The target was a DUF1987 domain-containing protein from a Bacteroidales bacterium, and the binder a nanobody (VHH).

Target sequence: MKDLRIEGTKYTPEIIFDCTNKHFSISGNSRPENADAFFKEVFNWFEINGEEVMKLDAVGLIIDLEYFNSSSSKQILNILYKLEYLNPNNTVIKWYYDDEDEEILDAGKEFEEVTSLSFEFHKKR

Starting nanobody: QVQLVESGGGLVQAGGSLRLSCAASGSITRIAEMGWYRQAPGKQRELVAAILLRRFIEYADSVKGRFTISRDNAKNTVYLQMNSLKPGDTAVYYCNLEILAFPGNEEYWGQGTQVTVSS

Modelled complex:
């Protein structure tokens, strides 16, 4: 059983997927030069750990991004669809947004509209 | 089982405008991203513009401010409005559609439409 741990940088998010501790988060900023290449490790993790994700009684995915570009938006949506397929009934997307950043909130609302996942919208202080 | 048909290409003078259309047909269950790529002779295919859902739009730097991508989800159609055309915009333009699906996404390409910009 292996967790996914990617350290964040100025341009790429911190990513933690830990089934043992039931901690799932994507945080920071996402503007990688090649979003497909950066997120490939995330999708490889789903390939290896998908059955374990299916068995979880709770998946709370924290999305706490100050910024993400259009190519990252596609990767985020793909991650949401993976969770929708693997564990739709026990997955909650915890979408964090700064009160001053209507674009982050609006993006989360659009992702909620196109998925069947439960969302919680958390205003940051 | 998805087909993409591009239209709207042709010959135009520099400074002119063209509007490309790409209609998707077939078994379309969910469309996540539609876009336009172009390929000039001897060059690699490059992104021109892409739109994910309704709001996530990306443009190549070389076309920002001149080209506008839009989509009509009811018609499964994506458009590229090309203004202030330059000879360097001459290329075959390809429509691309990506359907998000499990276990993997499905990607489709049109056959291409020629855009030629004369000086």
């Amino acid at each position: 059983m292996k967790d996914l741990r990617i350290e964040g940088t100025k341009y790429t998010p911190e990513i933690i997927f830990d089934c043992t501790n039931k901690h799932f988060s994507i945080s920071g900023n996402s503007r990688p030069e090649n979003a497909d290449a950066f997120f490939k490790e995330v999708f490889n993790w789903f390939e290896i750990n998908g059955e374990e994700v299916m068995k979880l009684d709770a998946v709370g995915l924290i999305i706490d991004l100050e910024y993400f570009n259009s190519s990252s938006s596609k990767q985020i949506l793909n991650i949401l669809y993976k969770l929708e397929y693997l564990n739709p009934n026990n997955t909650v997307i915890k979408w964090y947004y700064d009160d001053e950043d209507e674009e982050i909130l609006d993006a989360g609302k659009e992702f909620e509209e196109v998925t069947s996942l439960s969302f919680e919208f958390h205003k940051k202080r | 089982q998805v087909q993409l048909v591009e239209s709207g290409g042709g010959l135009v003078q520099a400074g002119g405008s063209l509007r490309l259309s790409c209609a998707a047909s077939g078994s379309i269950t969910r469309i996540a991203e539609m876009g336009w790529y172009r390929q000039a002779p001897g060059k690699q295919r490059e992104l021109v513009a892409a739109i994910l859902l309704r709001r996530f739009i990306e443009y190549a730097d070389s076309v920002k401010g001149r080209f506008t991508i839009s989509r009509d989800n009811a018609k499964n159609t994506v458009y590229l409005q090309m203004n202030s055309l330059k000879p360097g915009d001459t290329a075959v333009y390809y429509c691309n559609l990506e359907i998000l699906a499990f276990p993997g996404n499905e990607e489709y390409w049109g056959q291409g439409t020629q855009v030629t910009v004369s000086s």

The site was mostly helical. One stretch of the target presented S73, K74, L77, N78, Y81, K82 and Y85, while another set hydrophobic F111 and V114 beside acidic D106, E110 and E113. Numbering runs sequentially along each chain, without an antibody scheme.

All structures and binding effects here came from computation, not experiment. Each mutant was built on and compared with the best design so far, called the reference.

## Mutant 1: R55P

R55P, in CDR2, ranked far worse. The arginine had lain against target D106 and formed a salt bridge with E110, and the mutant could not be placed reliably. Proline removes that charge and restricts the backbone, and either could have mattered.

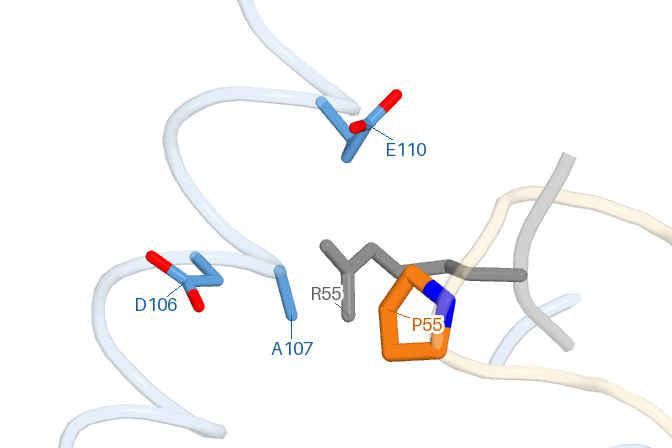
R55P near target D106, A107 and E110, with the old side chain gray, the new one orange and target residues blue. Here and below, any dashes link polar atoms that lie close in one sampled model; the text counts only contacts that most of the models share.

## Mutant 2: L100I+N105G

The CDR3 pair L100I+N105G left predicted binding about the same and was not kept. Isoleucine retained target L77 and Y81 but traded N78 for K74, while glycine gave up a hydrogen bond to N78. Binder I31 picked up target V114, so gains and losses may have balanced.

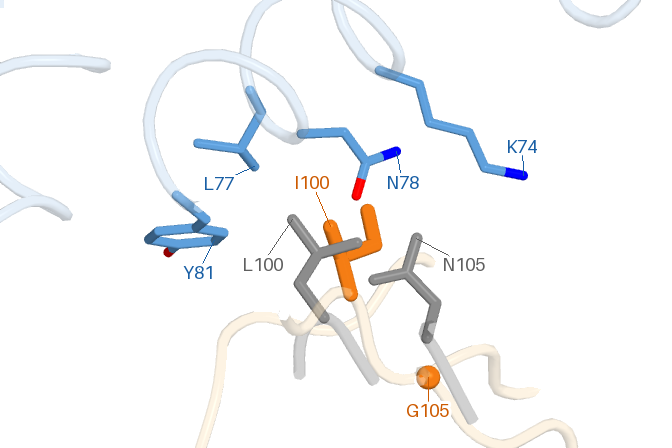
L100I+N105G with target K74, L77, N78 and Y81.

## Mutant 3: L53R+L100N

L53R+L100N was a far poorer predicted binder, with no dependable pose. In CDR2, L53 had nestled against target L77, E110, F111 and V114, while binder L100 covered target L77, N78 and Y81. Polar replacements probably suited these largely nonpolar surfaces badly, though their effects could not be separated.

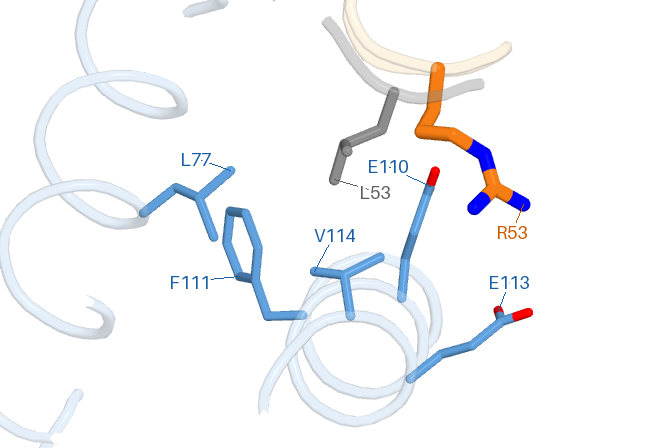
L53R laid onto the reference pose, with target L77, E110, F111, E113 and V114.

## Mutant 4: L53I

L53I ranked far worse, and its position on the target became uncertain. Isoleucine matches leucine in size and hydrophobicity but branches nearer the backbone, suggesting that shape mattered at the patch around target F111.

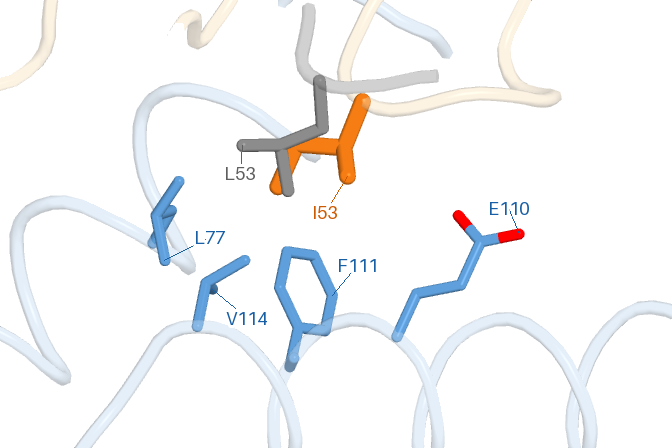
L53I with target L77, E110, F111 and V114.

## Mutant 5: R55G

With R55G, predicted binding was weaker, and no convincing complex emerged. Flexible glycine and rigid proline had now both done poorly, pointing to a shared loss: the arginine's reach to target D106 and E110.

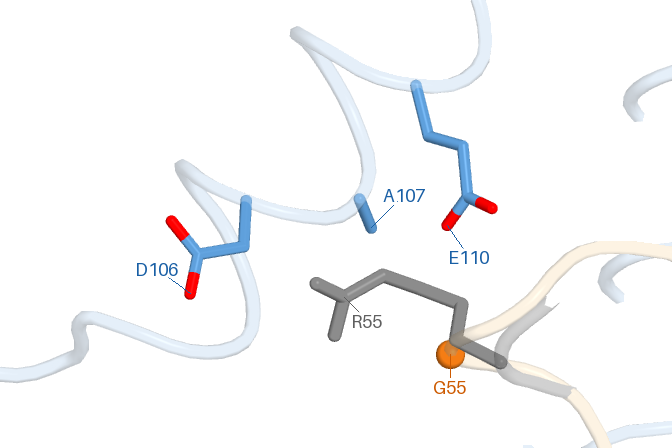
R55G beside target D106, A107 and E110.

## Mutant 6: L53I+L100E

L53I+L100E ranked worse. The pose shifted, and both positions lost target L77. The glutamate kept target Y81 and formed a salt bridge with K82, which also gained a backbone hydrogen bond from binder A101. These new links may explain why the drop was smaller than with L53I alone.

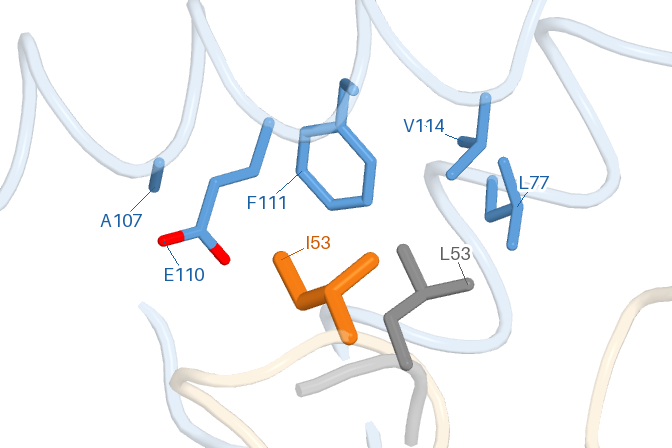
L53I among target L77, A107, E110, F111 and V114.

## Mutant 7: L53A

L53A gave a far poorer predicted binder that lacked a well-defined pose. A methyl group presumably could not fill the space leucine had occupied between target L77, F111 and V114.

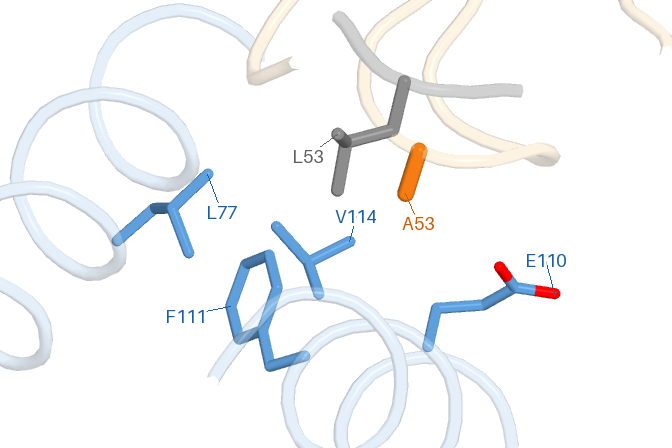
L53A with target L77, E110, F111 and V114.

## Mutant 8: L53S

Predicted binding was far weaker with L53S, and the starting design remained the reference. No trustworthy pose was available to inspect, but serine was probably too small and polar to replace leucine's hydrophobic packing.

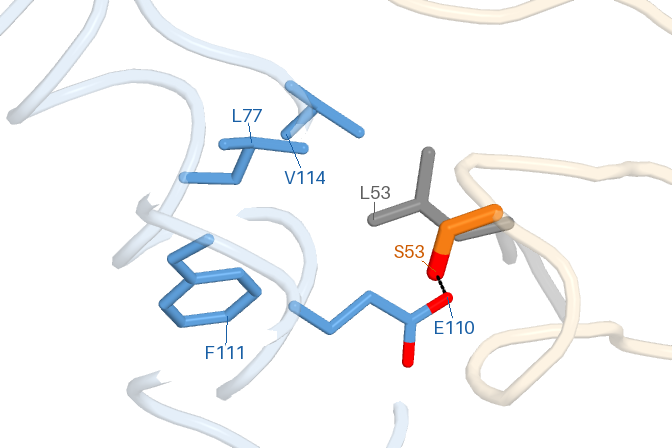
L53S facing target L77, E110, F111 and V114.

## Mutant 9: L100F+F102H

L100F+F102H ranked better and became the reference. Position 100 exchanged target L77 and N78 for K82 and Y85 while keeping Y81. Histidine stayed against target Y85 and hydrogen-bonded to K82, where phenylalanine had only packed. Binder I31 also gained a backbone hydrogen bond to target Y81. An aromatic ring near the two tyrosines and a polar partner for the lysine plausibly suited this helix, but neither mutation was tested alone.

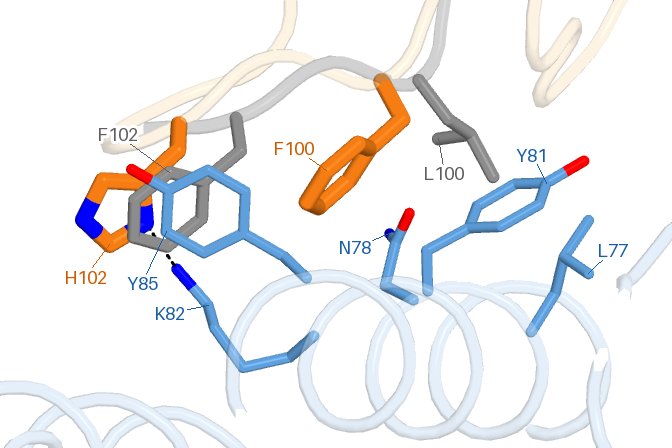
L100F+F102H with target L77, N78, Y81, K82 and Y85.

## Mutant 10: E98L

E98L, in CDR3, was a poorer predicted binder. Glutamate had formed a salt bridge with target K74, which leucine only grazed. Binder F100 moved from target K82 and Y85 to L77, and binder I31 lost its hydrogen bond. The charge pair may therefore have helped position the loops.

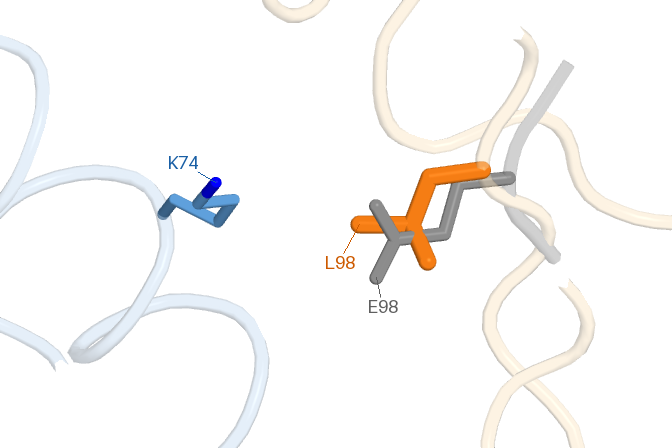
E98L opposite target K74.

## Mutant 11: R54K

R54K, in CDR2, ranked about level with the reference and was not carried forward. Arginine had made salt bridges to target E110 and E113 and a backbone hydrogen bond to E110, whereas lysine scarcely reached E110. The contacts did not explain this tolerance, though the retained positive charge may have helped.

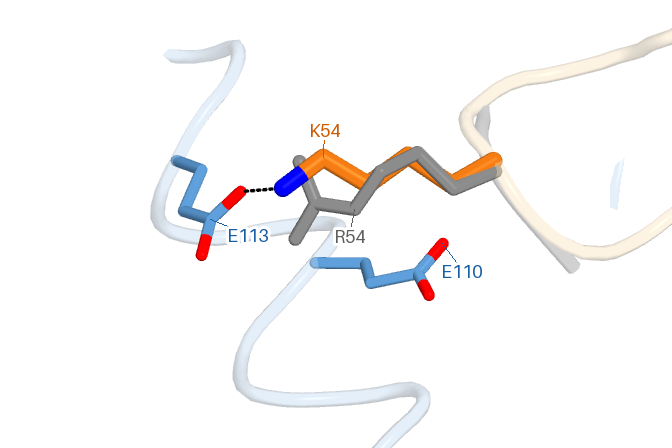
R54K near target E110 and E113.

## Mutant 12: L52F+R55A

Predicted binding was far weaker for the CDR2 pair L52F+R55A. Phenylalanine kept target S73, K74 and L77 and added F111, but binder F56 lost F111, perhaps through crowding. Alanine gave up the salt bridge to target E110 and the packing against D106 and A107. Binder I31 and F100 each lost a contact too. The result fitted the earlier R55 mutants without clearing L52F.

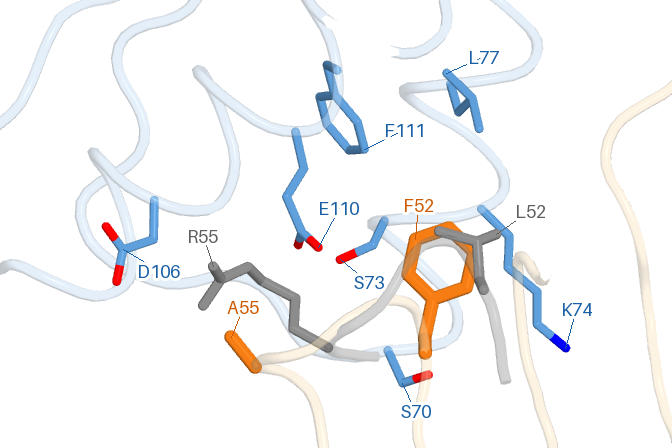
L52F+R55A with target S73, K74, L77, D106, E110 and F111.

## Mutant 13: L53S+H102Y

L53S+H102Y ranked worse. Serine replaced leucine's packing against target E110, F111 and V114 with a hydrogen bond to E110. Tyrosine kept target Y85, added L86 and hydrogen-bonded to the F46 backbone instead of K82. Binder R30 and R55 gained hydrogen bonds while I31 lost its own. The new polar contacts apparently could not make up for the missing leucine, although the tyrosine's share was unclear.

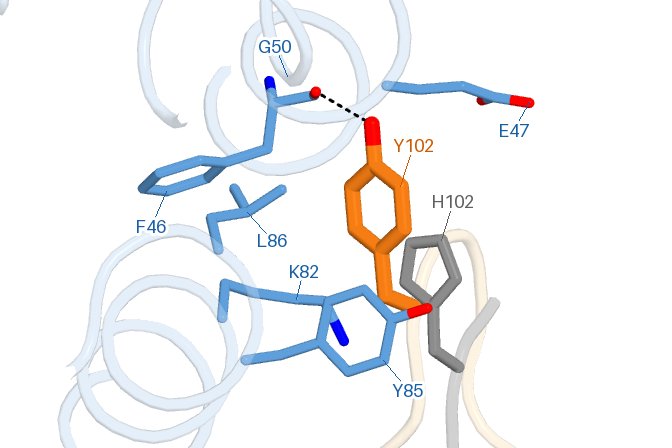
H102Y with target F46, K82, Y85 and L86.

## Mutant 14: T29F+A32L

T29F+A32L, both in CDR1, produced a far better predicted binder, which took over as the reference. Alanine had only brushed target L77, N78 and Y81, and leucine settled against them, covering surface that position 100 had partly vacated. Binder R30 gained a hydrogen bond to the backbone of target V114. Position 29 made no lasting target contact before or after. A32L was thus the likelier contributor, but an effect of T29F on loop shape could not be excluded.

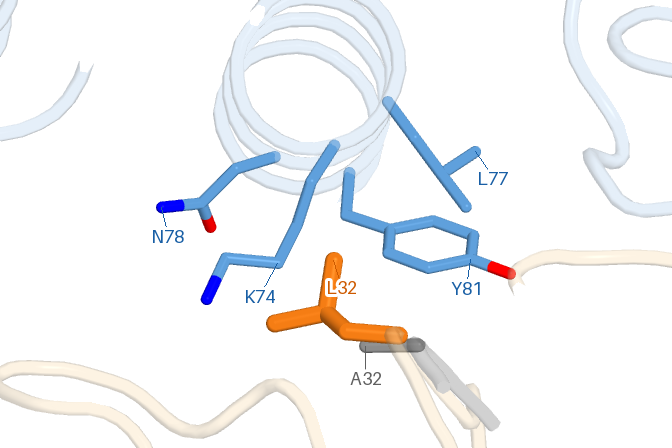
A32L with target K74, L77, N78 and Y81.

## Mutant 15: L52I

L52I strengthened predicted binding and was kept in the reference. Leucine had touched target K74 and L77, isoleucine touched only K74, and binder I31 lost its backbone hydrogen bond to target Y81. These contacts did not account for the gain.

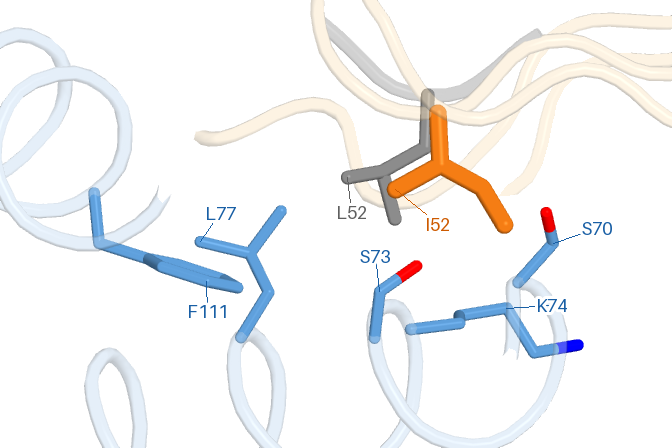
L52I with target S70, S73, K74, L77 and F111.

## Mutant 16: I52L+F100Y

I52L+F100Y ranked far worse. Leucine contacted target S73 as well as K74, tyrosine kept target Y81 but lost K82 and Y85, and binder F56 came away from target S70. Reversing L52I probably explained part of the drop, and its size suggested that the added hydroxyl at position 100 was also unfavorable.

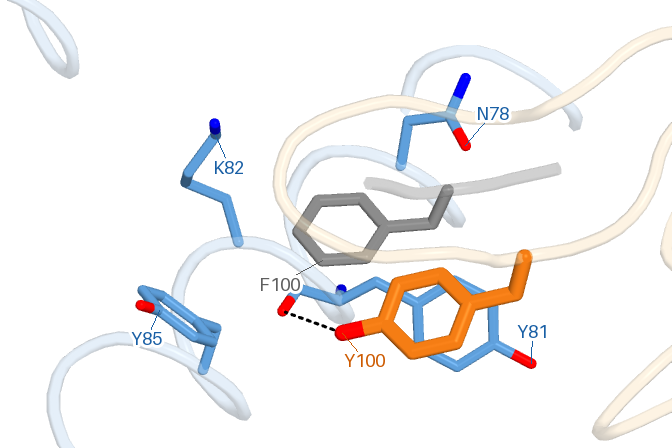
F100Y with target N78, Y81, K82 and Y85.

## The final design

The best design was mutant 15, carrying T29F+A32L+L52I+L100F+F102H. It ranked far better than the start, and its interface was confidently predicted.

Final nanobody: QVQLVESGGGLVQAGGSLRLSCAASGSIFRILEMGWYRQAPGKQRELVAAIILRRFIEYADSVKGRFTISRDNAKNTVYLQMNSLKPGDTAVYYCNLEIFAHPGNEEYWGQGTQVTVSS

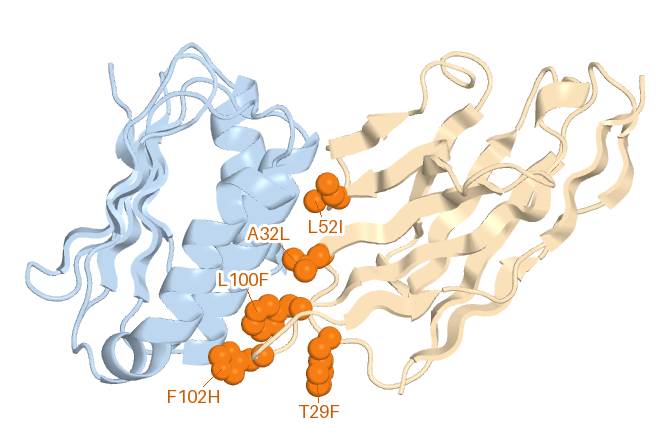
The final complex, with the target pale blue, the binder pale orange and side chains that differ from the start as orange spheres.

## What this target wanted

The predictions favored closely fitted hydrophobic packing bordered by complementary charges. In CDR2, that meant leucine at 53 against target L77, F111 and V114, arginine at 55 paired with target E110, and isoleucine over leucine at 52. Position 54 accepted arginine or lysine.

Along the other helix, the favored binder had glutamate at 98 for target K74 and leucine at 32 over target L77, N78 and Y81. Phenylalanine at 100 and histidine at 102 met target K82 and Y85. The choices at 32, 100 and 102 rested on paired mutations. Binder F56 packed against target F68 and F111, while binder R30 and E33 formed salt bridges with target E84 and K74 respectively, but these positions were never varied.

The predictions argued against shrinking, reshaping or adding polarity to binder L53, removing the charged side chains at 55 or 98, and probably placing tyrosine at 100. Extra hydrogen bonds did not appear to substitute for a well-fitted hydrophobic side chain.